# Pairing a minibinder with an exposed strand of 5-hydroxyisourate hydrolase

An exposed β-strand poses a double chemical problem. Its backbone amides and carbonyls need hydrogen-bonding partners in register, while the side chains above and below it need a surface of matching shape and polarity. In the target considered here, 5-hydroxyisourate hydrolase from Vibrio, such a strand runs to the C-terminus and mixes bulky tyrosines with small and polar residues. The binder is a minibinder of 76 residues. All structures and binding outcomes described here are computed predictions, not experimental measurements.

Target sequence: MPTISCHVLDTAQGLPAPNIDVSLFVLGQQQPIATGITDIDGRVVLDTSNQSIESNTLQLRFYTADYCLAQYKSAFYPFVDVHFTVDPEQRYHIPLLLSPYAYSTYRGS

Starting design: QPAAFARANREHLRAMLRNLKRALKAIEEDESEDFVFTQVLSDENAYLQFDFSGSKEEVKREMEALIKELEEFLAQ

The two are predicted to dock like this:
Amino acid sequence: MPTISCHVLDTAQGLPAPNIDVSLFVLGQQQPIATGITDIDGRVVLDTSNQSIESNTLQLRFYTADYCLAQYKSAFYPFVDVHFTVDPEQRYHIPLLLSPYAYSTYRGS
Amino acid sequence: QPAAFARANREHLRAMLRNLKRALKAIEEDESEDFVFTQVLSDENAYLQFDFSGSKEEVKREMEALIKELEEFLAQ
Repeated sequence: MPTISCHVLDTAQGLPAPNIDVSLFVLGQQQPIATGITDIDGRVVLDTSNQSIESNTLQLRFYTADYCLAQYKSAFYPFVDVHFTVDPEQRYHIPLLLSPYAYSTYRGS
Repeated sequence: QPAAFARANREHLRAMLRNLKRALKAIEEDESEDFVFTQVLSDENAYLQFDFSGSKEEVKREMEALIKELEEFLAQ
């Protein structure tokens, strides 16, 4: 089971982005296999320990709208989706660099 | 040069430039050999998406080229 962690940074304010709901899906499935909420440091770990993953393609969904409405009085993105491939037993860290109308994400291997 | 720069809001483009520079620094400091990087800007008038993958040096080179084009556009 891969270990998935996320870190959301509000690049417009230069601050972590707390209280963002994050869901992890196997590509093509409607129900998330893990969910979480970013903490005061903008971090969350998604627990996949109870899941059997047959696909190596996962999707994160960051529900950024409420955060953006509270901070910028507008929410252009209803959510942000990031797709990535995984190997079992690997650790993945997925940062999201968020601003009102732009975002960046990256990962290394 | 993306023609969509002219359609996008200039302040949103400046935010994208900041995101790119922060991400480039983070990638430079990361020990990984290969990267996948995505940059999105979406506003009422424009949608921009850039996806770079490959070795660290290849991804950095593409990000630097994008930064340069964006800086040149914004300087006009």

In the starting model, the binder's first strand, from E33 to D43, lies antiparallel to the target segment from Y101 to S109. The binder's second helix rests alongside, touching target residues L9, T11, Y101 and Y106. Each step makes an edit to the working design, meaning the best design so far, and is judged against it.

## The pairing strand and the loop before it

Step 1, V36G, underperforms the starting design in silico. Valine at this binder strand position both pairs with the backbone of target R107 and rests against that residue. Glycine preserves only the pairing. The lost side-chain contact probably matters, as may glycine's flexibility, which makes an extended strand harder to maintain. Valine stays.

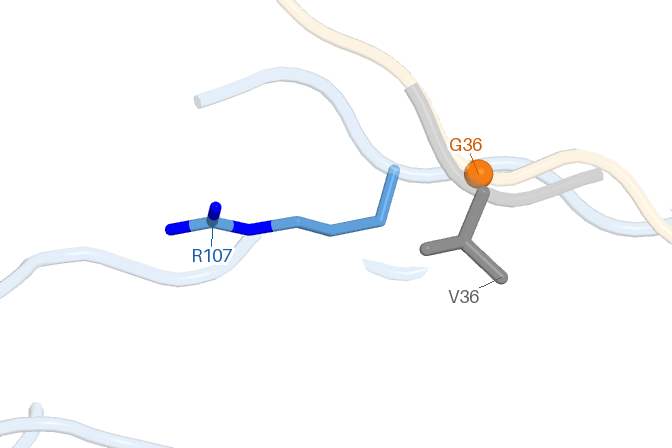
V36G beside target R107, with the old side chain in gray, the new in orange and the target in blue. Only one of the repeated predictions is pictured each time, with dashes for its possible hydrogen bonds; some don't hold up in repeat predictions, and the text doesn't count them.

In step 2, L41V is predicted to bind better, and it enters the working design. The strand leucine lies against target A102, whereas valine only grazes target Y77, Y101 and A102. Elsewhere, binder N19 gains a hydrogen bond to the backbone of target L97, and binder S42 trades its packing against target Y77 for a side-chain hydrogen bond. Valine's β-branched shape favors strands, so the benefit may come from how the binder settles as a whole.

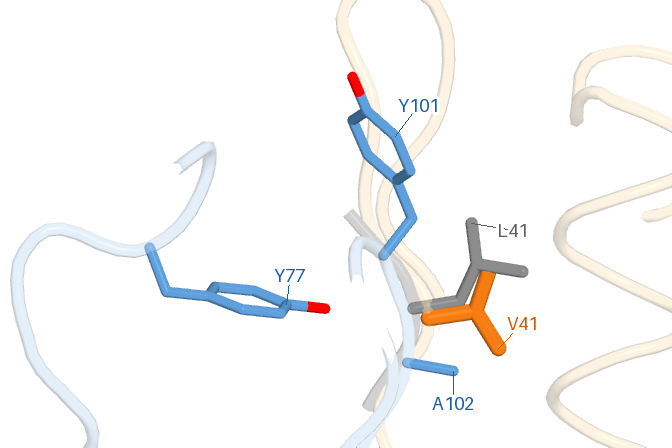
L41V with target Y77, Y101 and A102.

With F35E, step 3 underperforms by a wide margin in silico. The strand phenylalanine covers target Y106, R107 and G108; with glutamate, the binder can no longer be placed reliably. A likely reason is that a carboxylate is costly to remove from water and cannot replace a broad aromatic surface. The edit is dropped.

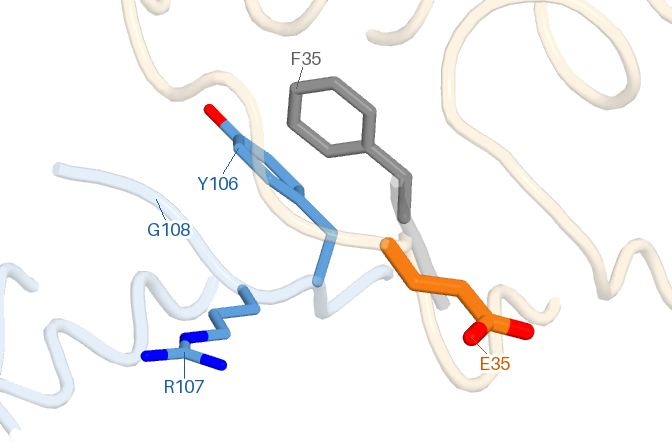
F35E with target Y106, R107 and G108.

Step 4, S32A, leaves predicted binding about the same. Alanine in this binder loop still meets target G108 and S109, but lacks the hydroxyl that bonds to the S109 backbone. The bond from binder N19 to target L97 also disappears. Neither bond seems decisive here, and the working design keeps serine.

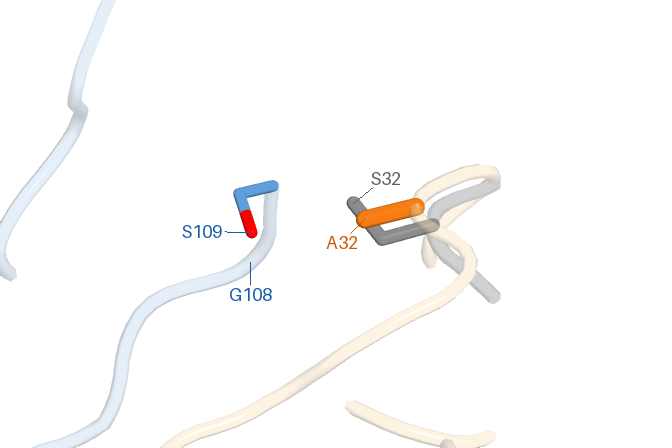
S32A next to target G108 and S109.

## The helix face and the adjoining strand

The edit in step 5, L20I in the second helix, is predicted to bind worse and is set aside. Both isomers make only glancing contact with target S104, so the contacts do not explain the result. Isoleucine's β-branch may suit the helix or the binder's own core less well.

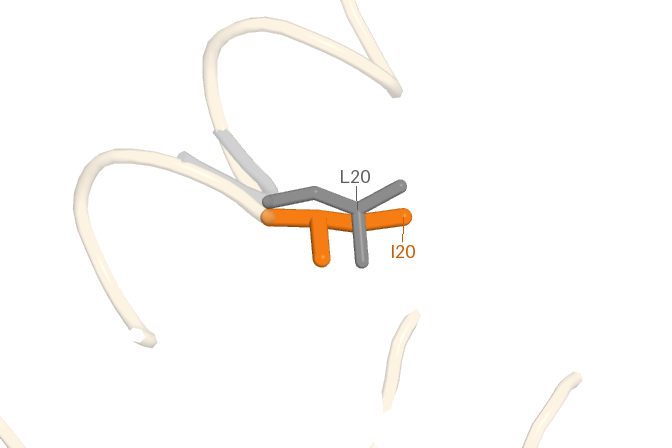
L20I, with no target residue near enough to be drawn.

A26L, in step 6, outperforms the working design in silico. Alanine on this helix reaches only target Y106, while leucine spans target L97 and Y106. Binder V41 also settles against target A102, although binder R22 and S42 lose their packing with target L9 and F76, respectively. Joining an aliphatic and an aromatic side chain into one nonpolar patch plausibly outweighs those losses. A26L is carried forward with L41V.

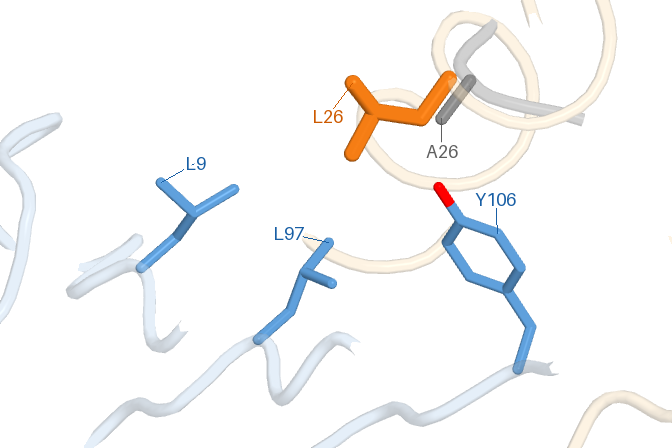
A26L among target L9, L97 and Y106.

Step 7 makes A23M, one helical turn earlier, and the design is predicted to bind worse. Alanine scarcely reaches target L97, whereas methionine contacts target P95, L97, S104, T105 and Y106, and binder D30 newly engages Y106. However, binder N19 and L26 lose their hold on target L97, and binder Q39 loses its hydrogen bond to target S104. The longer side chain seems to gain its contacts by displacing its neighbors, and alanine is retained.

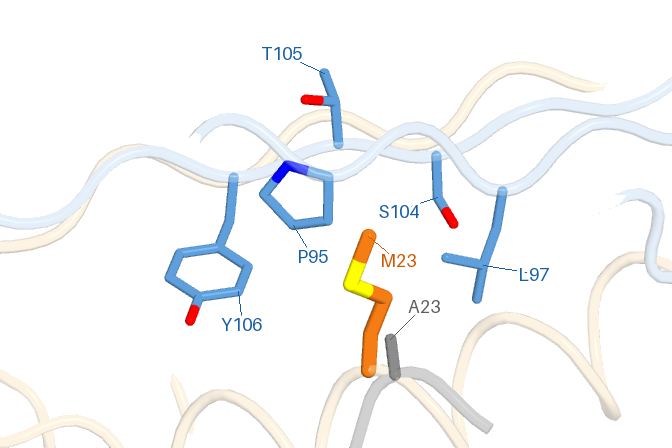
A23M with target P95, L97, S104, T105 and Y106.

In step 8, V40W is predicted to bind far worse and is discarded. The strand valine pairs with the backbone of target Y103 and also leans against that tyrosine. The tryptophan variant yields no dependable arrangement of the complex, which suggests that an indole is too large for this position.

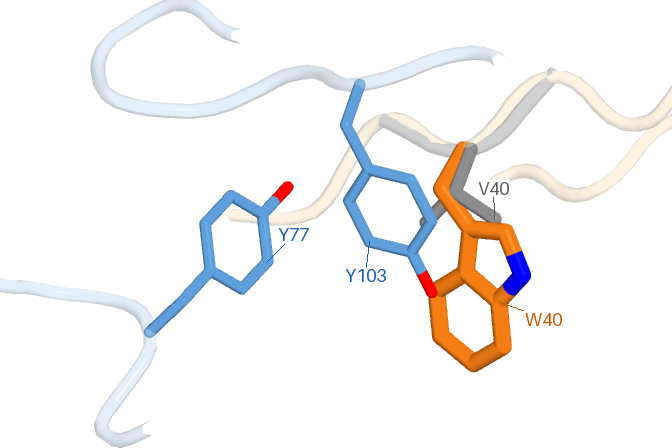
V40W near target Y77 and Y103.

Step 9, I27T, strongly underperforms in silico. Isoleucine on the helix presses against target Y106, but threonine keeps no consistent contact with the target. Binder S32 gains a bond to the target S109 backbone and binder S42 regains target F76, without making up the difference. Since both side chains are β-branched, the loss probably reflects threonine's smaller size and greater polarity. Isoleucine stays.

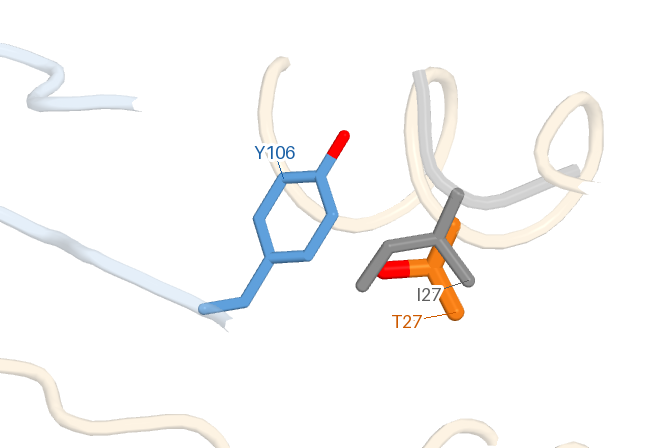
I27T beside target Y106.

## Along the paired strands

D34S, in step 10, performs about as well as the working design in silico and is not adopted. Both residues pair with target S109 through the backbone, and serine adds a side-chain hydrogen bond to it. At a chain terminus, where water probably competes for the same groups, such a bond may be worth little.

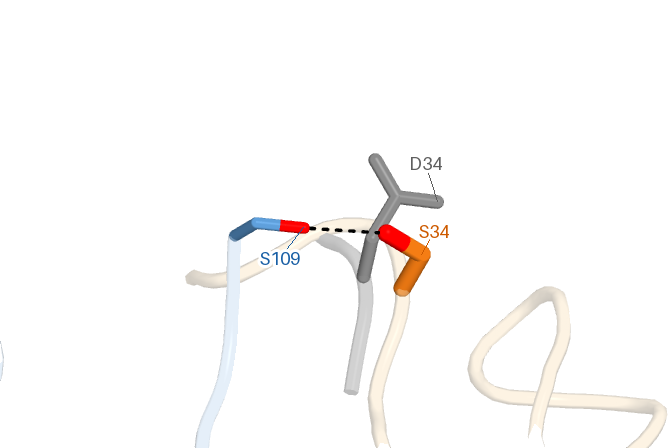
D34S opposite target S109.

Step 11 introduces V40A, which is predicted to bind much worse. Alanine keeps both the pairing and the packing with target Y103, so the local contacts alone do not explain the drop. Nearby, binder V41 leaves target A102, and binder S42 shifts against target F76 and Y77, bonding to the latter through its backbone instead of its hydroxyl. Binder N19 also loses its bond to target L97. Together with V40W, this suggests a need for a medium-sized, strand-favoring residue, and valine is kept.

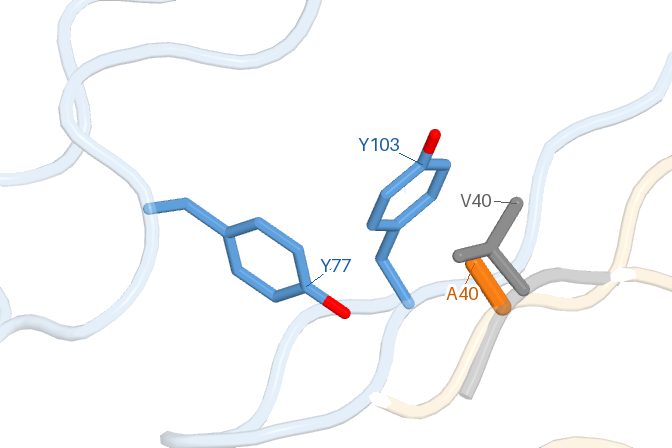
V40A near target Y77 and Y103.

In step 12, E33N makes no appreciable difference to predicted binding. Either residue at the start of the binder strand bonds to target S109 through the main chain, an interaction that apparently needs neither the charge nor the length of glutamate. The working design is unchanged.

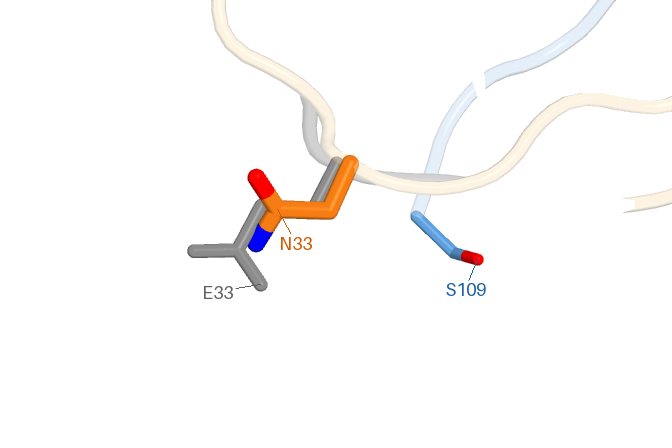
E33N opposite target S109.

With S42D, step 13 underperforms severely in silico. Aspartate maintains the strand pairing with target Y101 and lies against target F76 and Y77, but serine's side-chain bond to Y77 gives way to one from the backbone. Binder V41 loses target A102, as it does with V40A. A charge among these aromatic rings is probably harder to accommodate than a neutral hydroxyl, and serine remains.

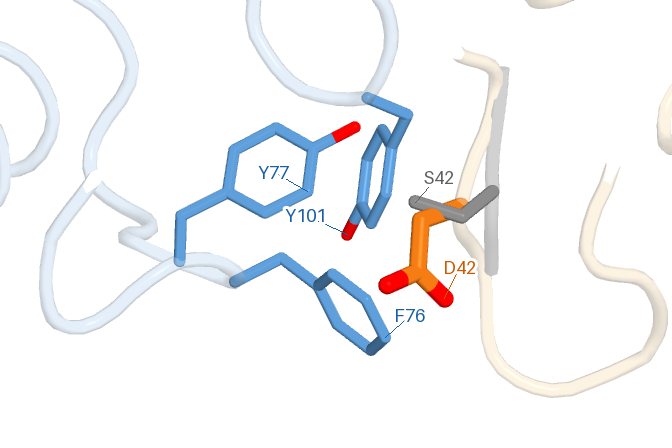
S42D among target F76, Y77 and Y101.

## The second helix and the target's loops

Step 14, N19W, is predicted to bind far worse. From the helix, asparagine touches and hydrogen-bonds to target T11 and also bonds to the backbone of target L97. With tryptophan, no trustworthy model of the complex emerges. A compact amide can both donate and accept hydrogen bonds, a role that the bulky indole presumably cannot fill. The edit is rejected.

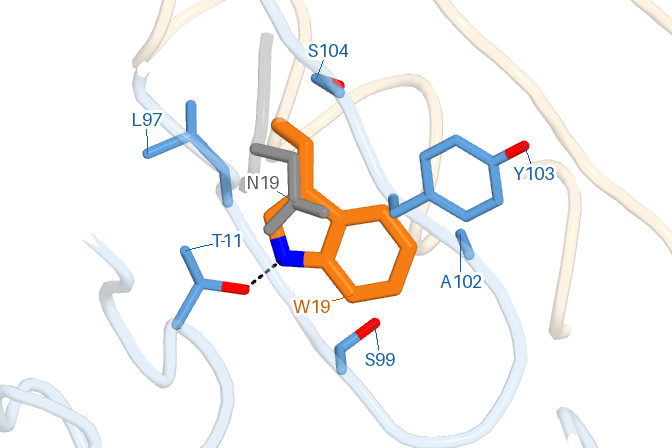
N19W with target T11, L97, S99, A102, Y103 and S104.

A23L, in step 15, greatly underperforms the working design in silico. Leucine reaches target L97, S104 and Y106, where alanine merely brushes L97. Yet binder N19 and L26 again lose their contacts with target L97, and binder V36 no longer rests against target R107. Both leucine and methionine thus appear to act as wedges where the helix needs to sit close. Alanine stays.

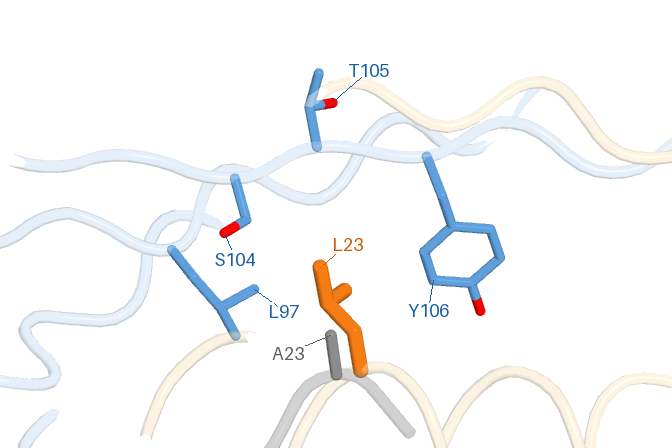
A23L with target L97, S104, T105 and Y106.

In step 16, M16Y is predicted to bind much worse and is not kept. The helix methionine has only marginal contact with target A102, yet tyrosine leaves the binder's placement uncertain. So faint a contact does not account for the effect; perhaps a rigid ring fits poorly into space that a flexible chain can occupy.

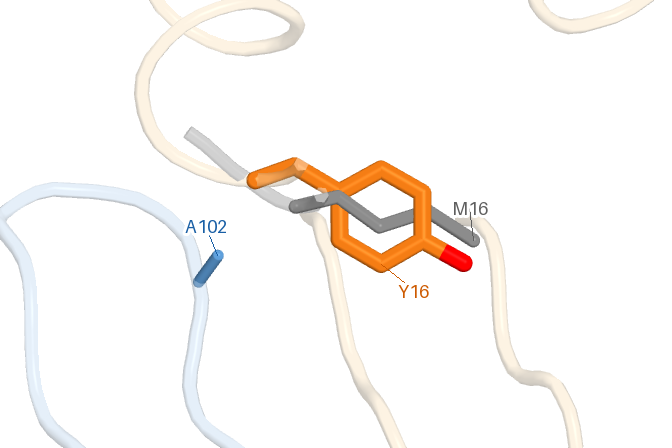
M16Y near target A102.

Step 17 makes A15E, which outperforms the working design in silico. Alanine on the helix hardly reaches target S99 and A102. Glutamate extends along target S99, P100 and Y101, hydrogen-bonding to the S99 side chain and the Y101 backbone. Binder N19 switches its backbone partner from target L97 to A102, while binder S32 bonds to target S109 and binder S42 meets target F76. The gain plausibly arises because this turn offers hydroxyl and amide donors within reach of a carboxylate. A15E joins A26L and L41V.

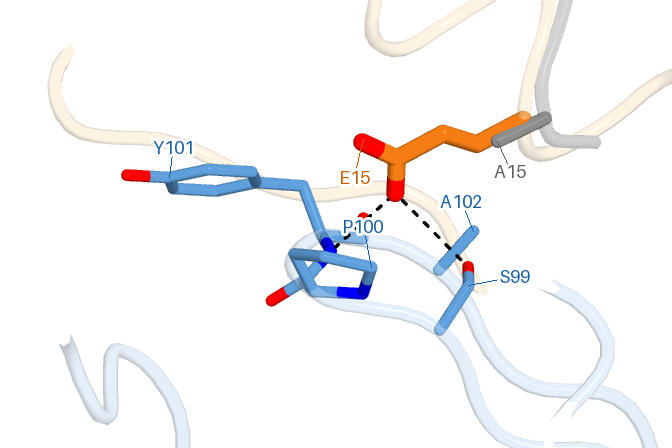
A15E with target S99, P100, Y101 and A102.

Step 18 repeats D34S in this new background, and predicted binding is essentially unchanged. Serine again adds a side-chain bond to target S109 while preserving the strand pairing. Bonds from binder N19 to target S99 and from binder S32 to the target S109 backbone are lost, possibly offsetting any benefit. Aspartate is retained.

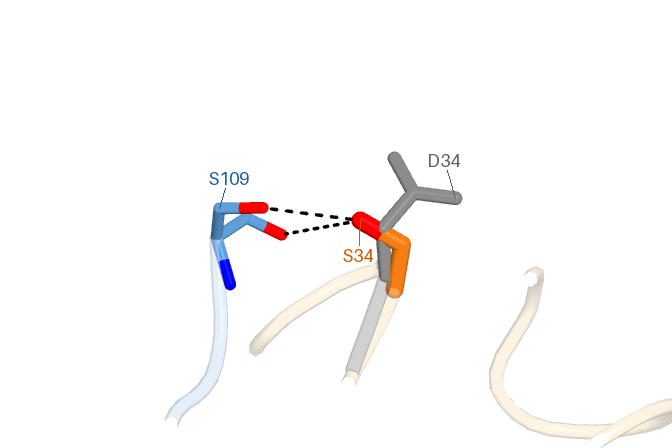
D34S beside target S109.

E44W, in step 19, comes out about level with the working design in silico. Glutamate in the loop after the binder strand only skims target F76, whereas tryptophan lies against target F76 and Y101. Binder S32 loses its bond to the target S109 backbone. Added aromatic contact at this rim seems to bring no net benefit, and the edit is not carried forward.

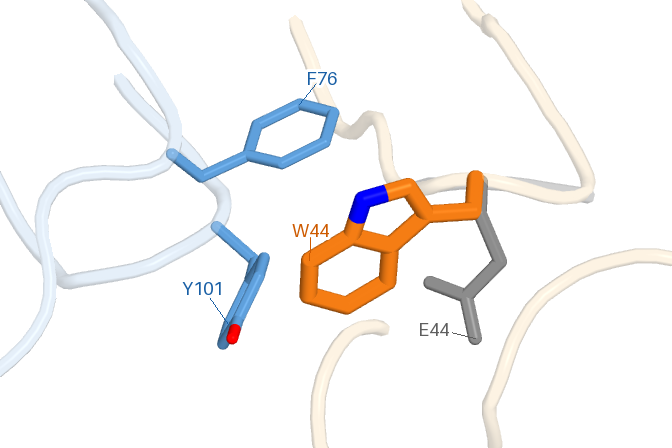
E44W with target F76 and Y101.

## The assembled interface

The best design overall is A15E/A26L/L41V. It is predicted to bind far better than the starting design, and its interface is modelled with confidence.

Final sequence: QPAAFARANREHLREMLRNLKRALKLIEEDESEDFVFTQVVSDENAYLQFDFSGSKEEVKREMEALIKELEEFLAQ

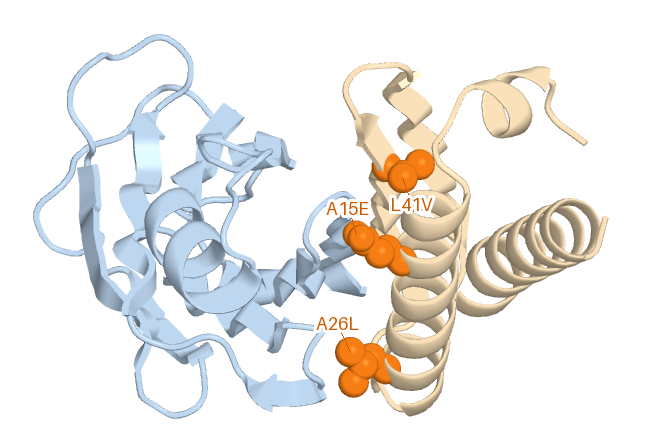
The whole final complex, with the target in pale blue, the binder in pale orange and the side chains that differ from the start as orange spheres.

The predictions favor a binder strand that pairs with the target from Y101 to S109 and carries closely fitted side chains. On the binder, these are an aromatic F35 against target Y106, valines at 36, 40 and 41, and a small, neutral S42 whose hydroxyl meets target Y77. Binder F37, T38 and Q39 also line this interface, although no edit tests them. Binder positions 32, 33, 34 and 44 tolerate the substitutions tried without benefiting from them.

On the binder's helix, the predictions favor nonpolar L26 and I27 over the patch formed by target L97 and Y106. Toward the target's turn they favor polar partners: a carboxylate at binder position 15 for target S99 and the Y101 backbone, and a compact amide at 19 for target T11, S99 and the A102 backbone. Binder position 23 does best as alanine, with methionine kept at 16 and leucine at 20.

The predictions disfavor large rings at binder positions 16, 19 and 40, longer side chains at 23, negative charge at 35 and 42, and the trimming of nonpolar side chains at 27, 36 and 40. Added contact alone is a poor guide, because this target appears to reward side chains that match the local chemistry while leaving the strand and helix closely seated.